# Side-chain changes in a minibinder against a Lactobacillus nasalidis hydrolase

The target is an alpha/beta hydrolase from Lactobacillus nasalidis, possibly a single domain of the protein. The binding site combines exposed strand residues with neighbouring helices and loops, and the minibinder is 87 residues long. All structures and outcomes described here are computed predictions, with no experimental measurement behind them.

Target sequence: AKTGENDQARWLSRYLNDSGILTFTFEAADYASALAGYHLAFDELRADDRVASEYIAFAGYDLAGRAAGVAASEIGRSVRGVFLMSPVLEAGDEDKIQAYPGRGYIVAGSEDDQAPLAGLEQLAKQMKQGELLQMRGAGHEYRPEDWERAGMLLRTWVLTGLN

Starting binder: NSLEIKEGNVRILVAKLISSKTGKEYYKIRVERSYIDKKGVILIATKLLPIDRPEATPEEVYEENAEEIAEILERQKRFFDLFKKLE

This is the structural model for those sequences.
Amino acid sequence: AKTGENDQARWLSRYLNDSGILTFTFEAADYASALAGYHLAFDELRADDRVASEYIAFAGYDLAGRAAGVAASEIGRSVRGVFLMSPVLEAGDEDKIQAYPGRGYIVAGSEDDQAPLAGLEQLAKQMKQGELLQMRGAGHEYRPEDWERAGMLLRTWVLTGLN
Amino acid sequence: NSLEIKEGNVRILVAKLISSKTGKEYYKIRVERSYIDKKGVILIATKLLPIDRPEATPEEVYEENAEEIAEILERQKRFFDLFKKLE
């Protein structure tokens, strides 16, 4: 294992790339950096010849899940959808994310005590096009099998055409 | 006052509720589809409806929204059919 890098994001990117899905990943030390990162990544992807601009989606776990949702709400419909894995939200974030008009999958672990299922279900319910994905048996800290399950779910969603 | 339909891996709930924020009655339609393997995954779509016919029953609300519920169920089915194919 390497130090100082996000091994889970690298694994997920490779997994999606093996299925023919273009990914853009970045490192961020805190919420503000993550939020800025999604805005920068969006601008980069819109400029990329290989990207159909109507199929740009954000995915994020924990702090990045919070940032992905808020960034998508700030950009709007040009972000086709979000896949928020166990996002840890602060006061006011729910109002912002629920205003996002695009498709939103909220992934919740049934055993998660940091991003509780009930709160994430409430978020999904109040989003314009939200849907809850409950992963039974998952806690907040995803084990390798949880990452594999989440990766398979994300891949499936992308291959449905981000529906 | 509610209607629950459970058939295989599908569960549909239609319930009349009172908003704690506004005090007004509304209907919640919750559509679940489960994928049962070693781990288990559930897709849950929820629709919230204001009540403009206070005498409406959960069964009537279900019938009035049957087309949308079917669309949700079909999308959930396509998702899990593809998920299974890709595993």

Each variant is compared with the parent, meaning the best design up to that point. Changed residues always belong to the binder.

## F79->D

F79, in the binder's first helix, rests against target Y105, L153, T156 and W157. With aspartate here, predicted affinity falls sharply, and no reliable pose emerges. The change probably fails because it removes a large nonpolar surface and places a charge in a mostly hydrophobic patch.

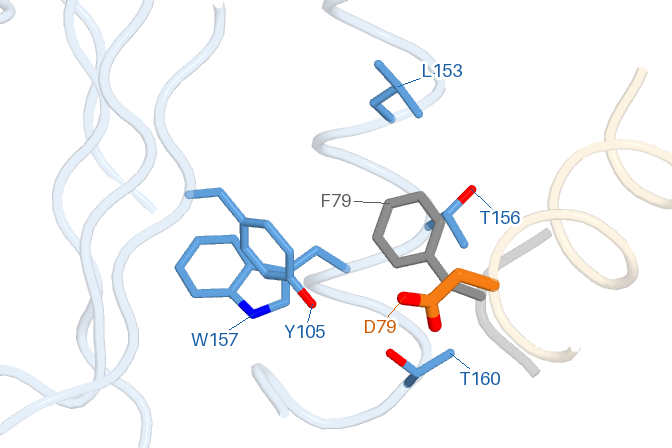
F79->D is shown with the old side chain in gray, the new one in orange, and target Y105, L153, T156, W157 and T160 in blue. These views use one predicted model apiece and draw its polar contacts as dashes; only those that persist from model to model count as bonds in the text.

## G40->D

G40, in the binder's fourth strand, makes backbone hydrogen bonds with target R136 and R149. The aspartate variant underperforms in silico. D40 forms a salt bridge with target R149, but the pose shifts and binder I42 loses its backbone pairing with target Q134. A side chain here may not fit the original strand alignment.

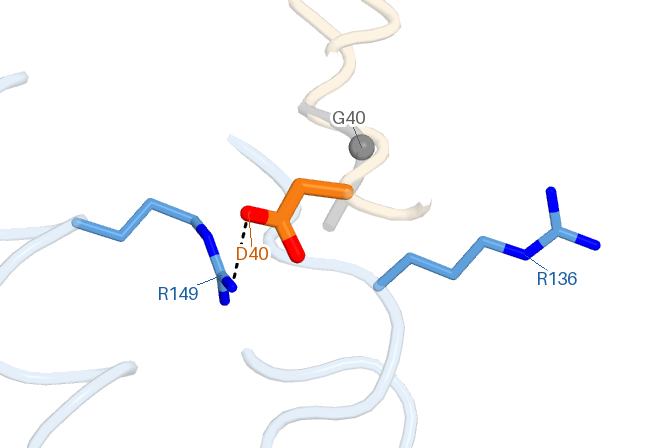
G40->D is shown with target R136 and R149.

## L86->Q and E87->R

Binder L86 ends the helix, touching target L159 and hydrogen-bonding through its backbone to target R155, while E87 only grazes target M152 and R155. Computed binding goes down for the pair. Q86 hydrogen-bonds to target Y15 and R155 but leaves L159, and R87 remains peripheral. Lost nonpolar packing is a plausible cause, although the changes are not tested separately.

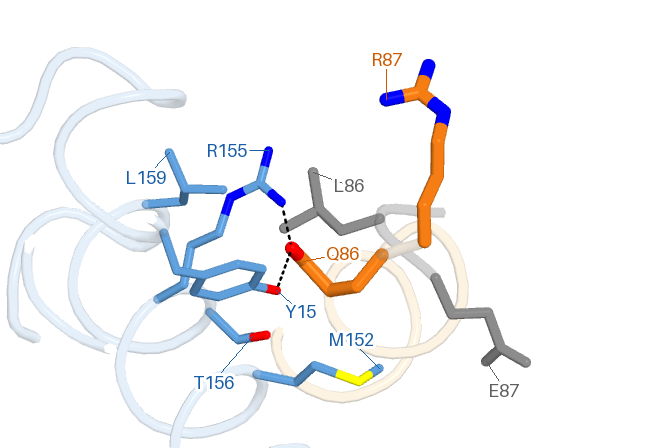
L86->Q and E87->R are shown with target Y15, M152, R155, T156 and L159.

## A45->P

A45, in the fourth strand, lies against target E131. The proline variant is predicted to bind far worse and cannot be placed with confidence. Proline lacks an amide hydrogen and restricts the backbone, so it probably distorts the strand that pairs with the target.

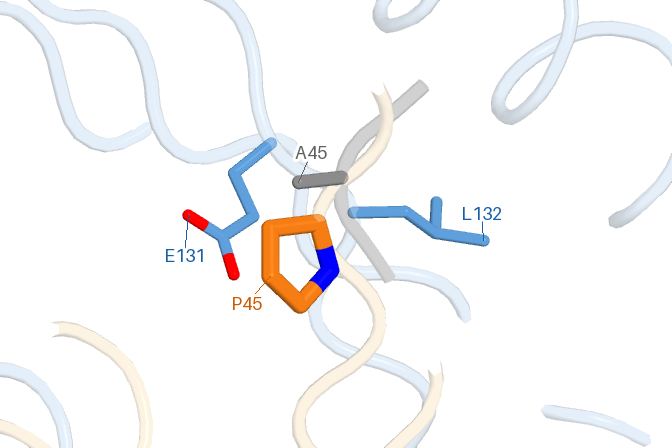
The A45->P variant is laid onto the parent's pose, with target E131 and L132.

## K28->R and G40->L

K28, in the binder's third strand, only brushes target K125, while G40 bonds through its backbone to target R136 and R149. This variant comes out far behind in the prediction, without a dependable pose. Crowding at position 40 would agree with the aspartate result, but R28 may also contribute.

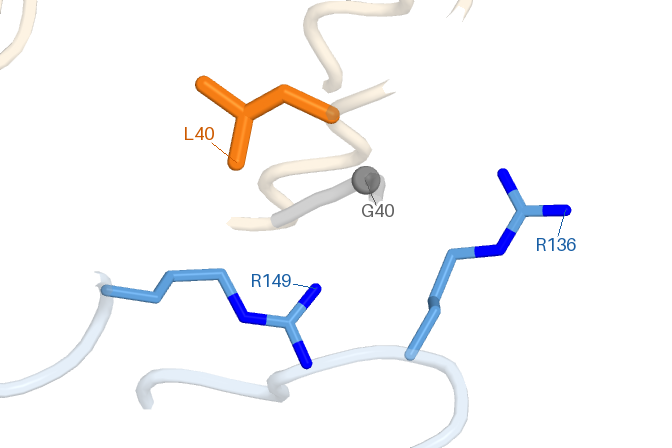
G40->L is shown with target R136 and R149, with the variant laid onto the parent's pose.

## R75->Q

R75, in the helix, forms a salt bridge with target E131 and lies against the like-charged target R103. Predicted affinity falls with glutamine. Q75 makes no stable target contact, and the binder shifts, altering its strand pairing. The salt bridge may help to hold this particular pose.

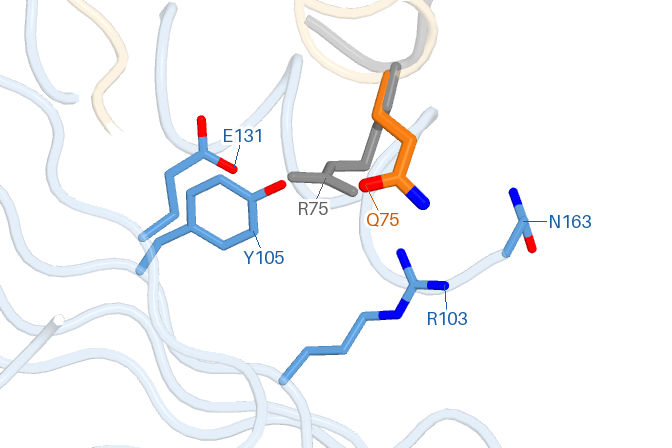
R75->Q is shown with target R103, Y105, E131 and N163.

## A45->L

Leucine replaces the small strand residue that touches target E131. The variant is predicted to bind worse. In a shifted pose, L45 contacts target E121 and pairs with the backbone of target L132, while binder V41 leaves target R149 and L153. The larger side chain seems to force a less favorable alignment.

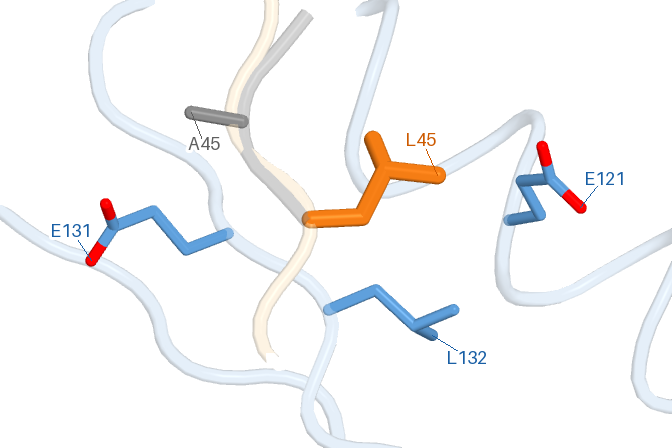
A45->L is shown with target E121, E131 and L132.

## G40->S and T46->S

Both positions lie in the fourth strand, where G40 bonds to target R136 and R149, and T46 touches target K125. Computed binding goes down steeply. The pose moves, with S40 against target R149, S46 hydrogen-bonded to target E131, and binder I42 no longer paired with target Q134. Every replacement of G40 has now accompanied a loss, suggesting little room there, though the share due to S46 is unknown.

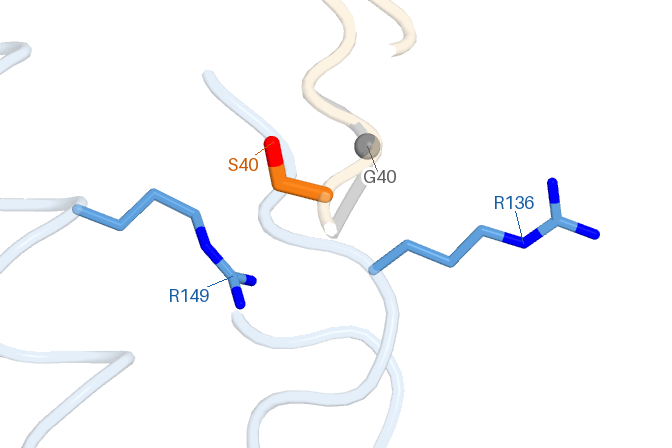
G40->S is shown with target R136 and R149.

## K39->N

K39, in a binder loop, hydrogen-bonds to the backbone of target E145, and both touches and bonds to target R149. Asparagine leaves predicted affinity about level, so the starting design remains the parent. N39 retains only the packing against R149, which suggests that the lost hydrogen bonds contribute little.

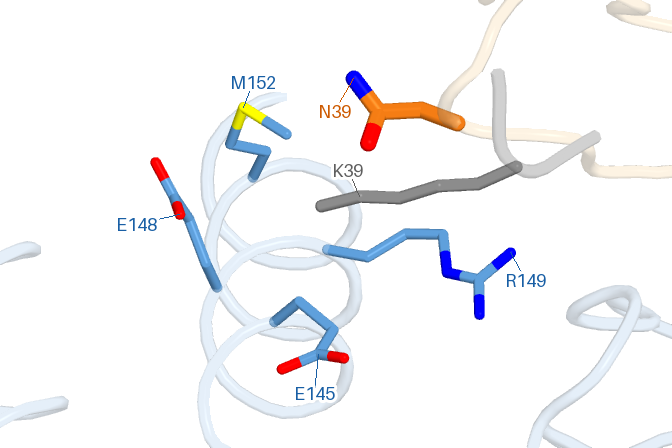
K39->N is shown with target E145, E148, R149 and M152.

## L48->I

L48, further along the fourth strand, leans on target K125. The isoleucine variant ties with the parent in silico and is not kept. I48 makes the same contact, so either shape appears to suit the lysine's aliphatic stem.

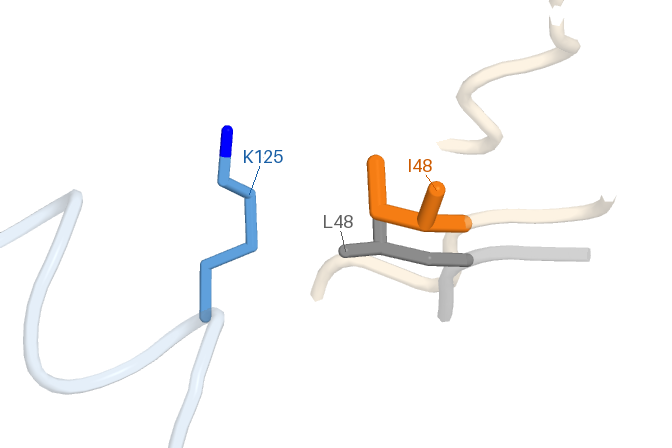
L48->I is shown with target K125.

## I42->E

Strand residue I42 pairs with the backbone of target Q134 and lies against target Q134 and R136. With glutamate, predicted affinity rises, and this variant becomes the parent. The pose shifts so that E42 takes over the backbone pairing with target R136 from binder G40 and adds a salt bridge to the same arginine. Binder Y26 and K28 now engage target K125, and binder L43 reaches target M135. Combining charge complementarity with backbone pairing probably stabilizes the new alignment.

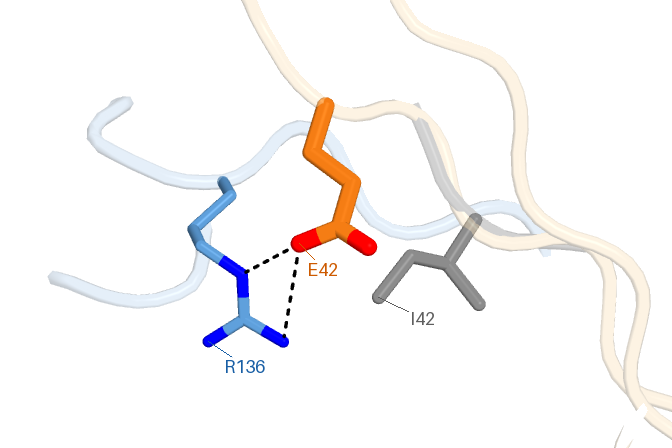
I42->E is shown with target R136, with the old binder laid onto the new pose.

## V41->I

In the new parent, strand residue V41 touches target R149. Computed binding is essentially unchanged with isoleucine, and valine stays. I41 keeps that contact, and its extra carbon apparently adds nothing useful.

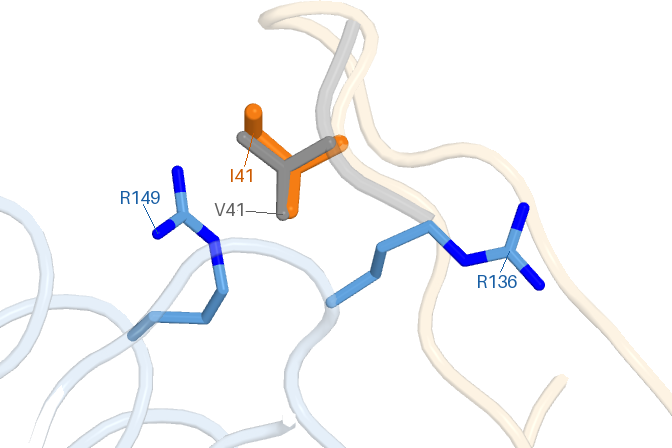
V41->I is shown with target R136 and R149.

## R75->N

R75 still forms its salt bridge with target E131 in the shifted pose. The asparagine variant is predicted to bind about as well and is not adopted. N75 has no lasting target contact, while binder K21 gains a salt bridge with target D95. Given the earlier loss with glutamine, the value of R75 may depend on the pose or on compensating contacts.

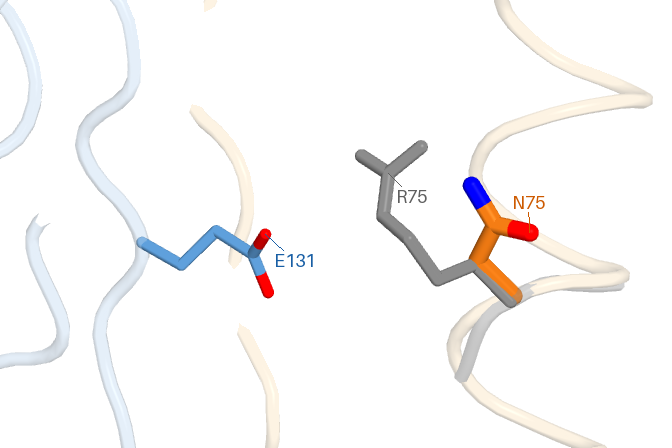
R75->N is shown with target E131.

## Y26->H

Y26, in the third strand, hydrogen-bonds to target K125. Histidine neither gains nor loses in the prediction, so tyrosine stays. H26 preserves the bond, suggesting that either polar ring can serve.

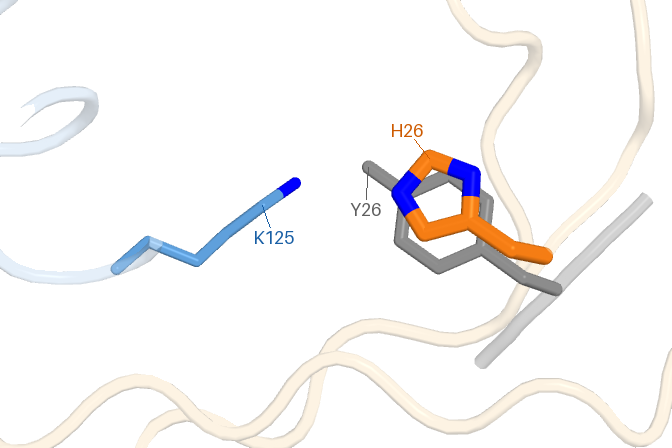
Y26->H is shown with target K125.

## T22->D and K28->E

T22 sits in a binder loop without steady target contact, whereas K28 now lies against target K125. The double variant outperforms the parent in silico, and both changes are carried forward. E28 forms a salt bridge with target K125, D22 still has no steady partner, and binder K47 and Q76 gain contacts with target E131. Replacing like charges with an opposite pair is the likeliest explanation, but neither change is tested alone.

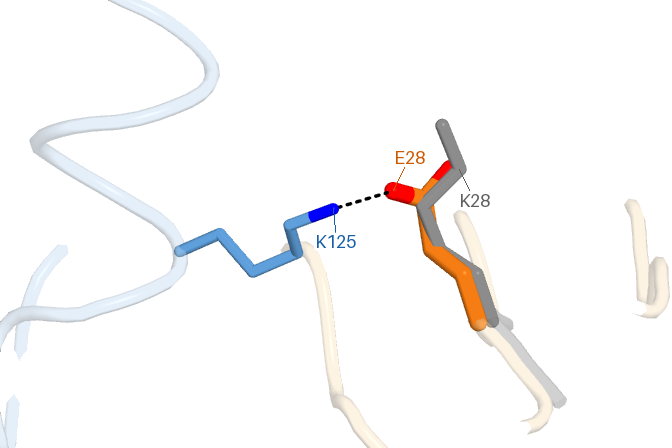
K28->E is shown with target K125.

## L82->F and F83->Y

In the helix, L82 contacts target T156 and L159, and F83 contacts target M152, L153 and T156. This variant comes out behind in the prediction. F82 additionally reaches target T160, whereas Y83 loses T156. Extra bulk or the new hydroxyl may fit this largely nonpolar surface poorly, and the two effects cannot be separated.

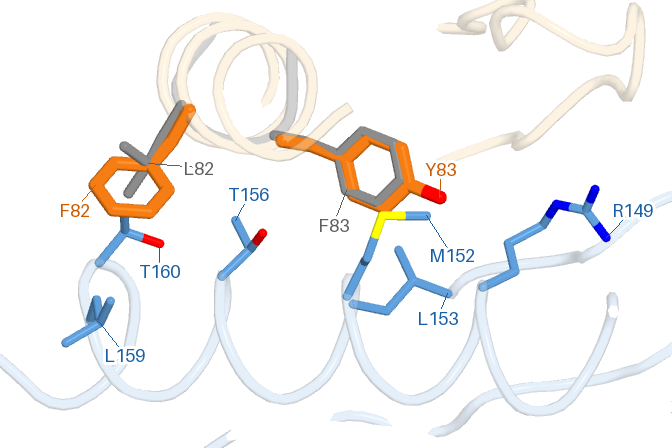
L82->F and F83->Y are shown with target R149, M152, L153, T156, L159 and T160.

## K47->H

Strand residue K47 hydrogen-bonds to the backbone of target G130, touches target E131 and sits near the like-charged target R103. Computed binding goes down with histidine. H47 keeps the G130 and E131 contacts and adds a hydrogen bond to E131, so local contacts do not explain the result. Indirect effects may matter, since binder Q76 loses its bond to target E131 and binder L86 leaves target L159.

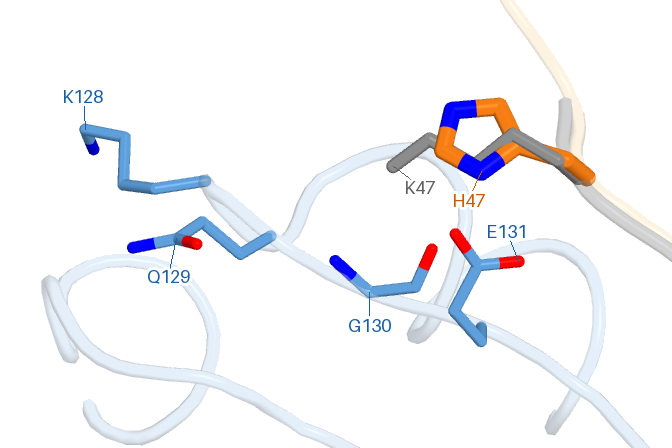
K47->H is shown with target K128, Q129, G130 and E131.

## The resulting design

The best design carries T22->D, K28->E and I42->E. It is predicted to bind far better than the starting binder, and its interface is modelled with confidence.

Final binder: NSLEIKEGNVRILVAKLISSKDGKEYYEIRVERSYIDKKGVELIATKLLPIDRPEATPEEVYEENAEEIAEILERQKRFFDLFKKLE

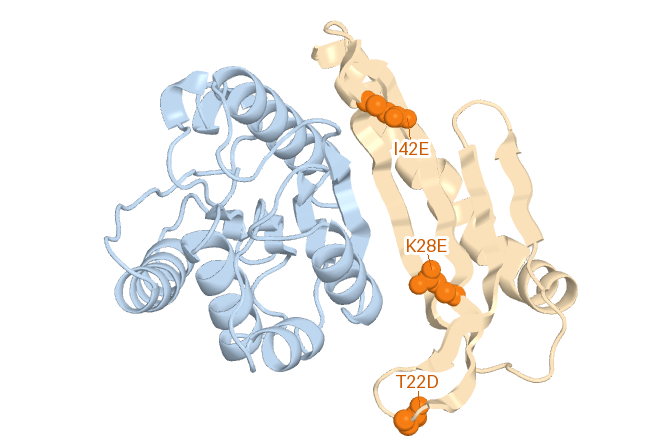
The final complex is shown with the target in pale blue, the binder in pale orange, and side chains that differ from the start as orange spheres.

## What the predictions favor

The predictions favor a binder strand that pairs with the target's exposed strand, with binder E42, I44 and T46 bonding to the backbones of target R136, Q134 and L132. Acidic side chains suit the surrounding basic residues: binder E42 meets target R136, E28 meets target K125, and D37 meets target R149. Conversely, binder R30 and R75 pair with target E121 and E131, although R75 appears replaceable after the strand shifts.

The helix is best left nonpolar where it meets the target. Binder F79 covers target Y105, L133, L153, T156 and W157, supported by binder L82, F83 and L86. Conservative changes at binder positions 26, 39, 41 and 48 are predicted to be neutral.

The predictions disfavor a charge at position 79, histidine at 47, and the paired changes tried at 82 and 83 and at 86 and 87. In the starting pose, they also argue against replacing G40 or putting proline or leucine at 45. A new salt bridge or hydrogen bond is therefore not enough by itself, and appears to help only when the strand pairing and helix packing can accommodate it.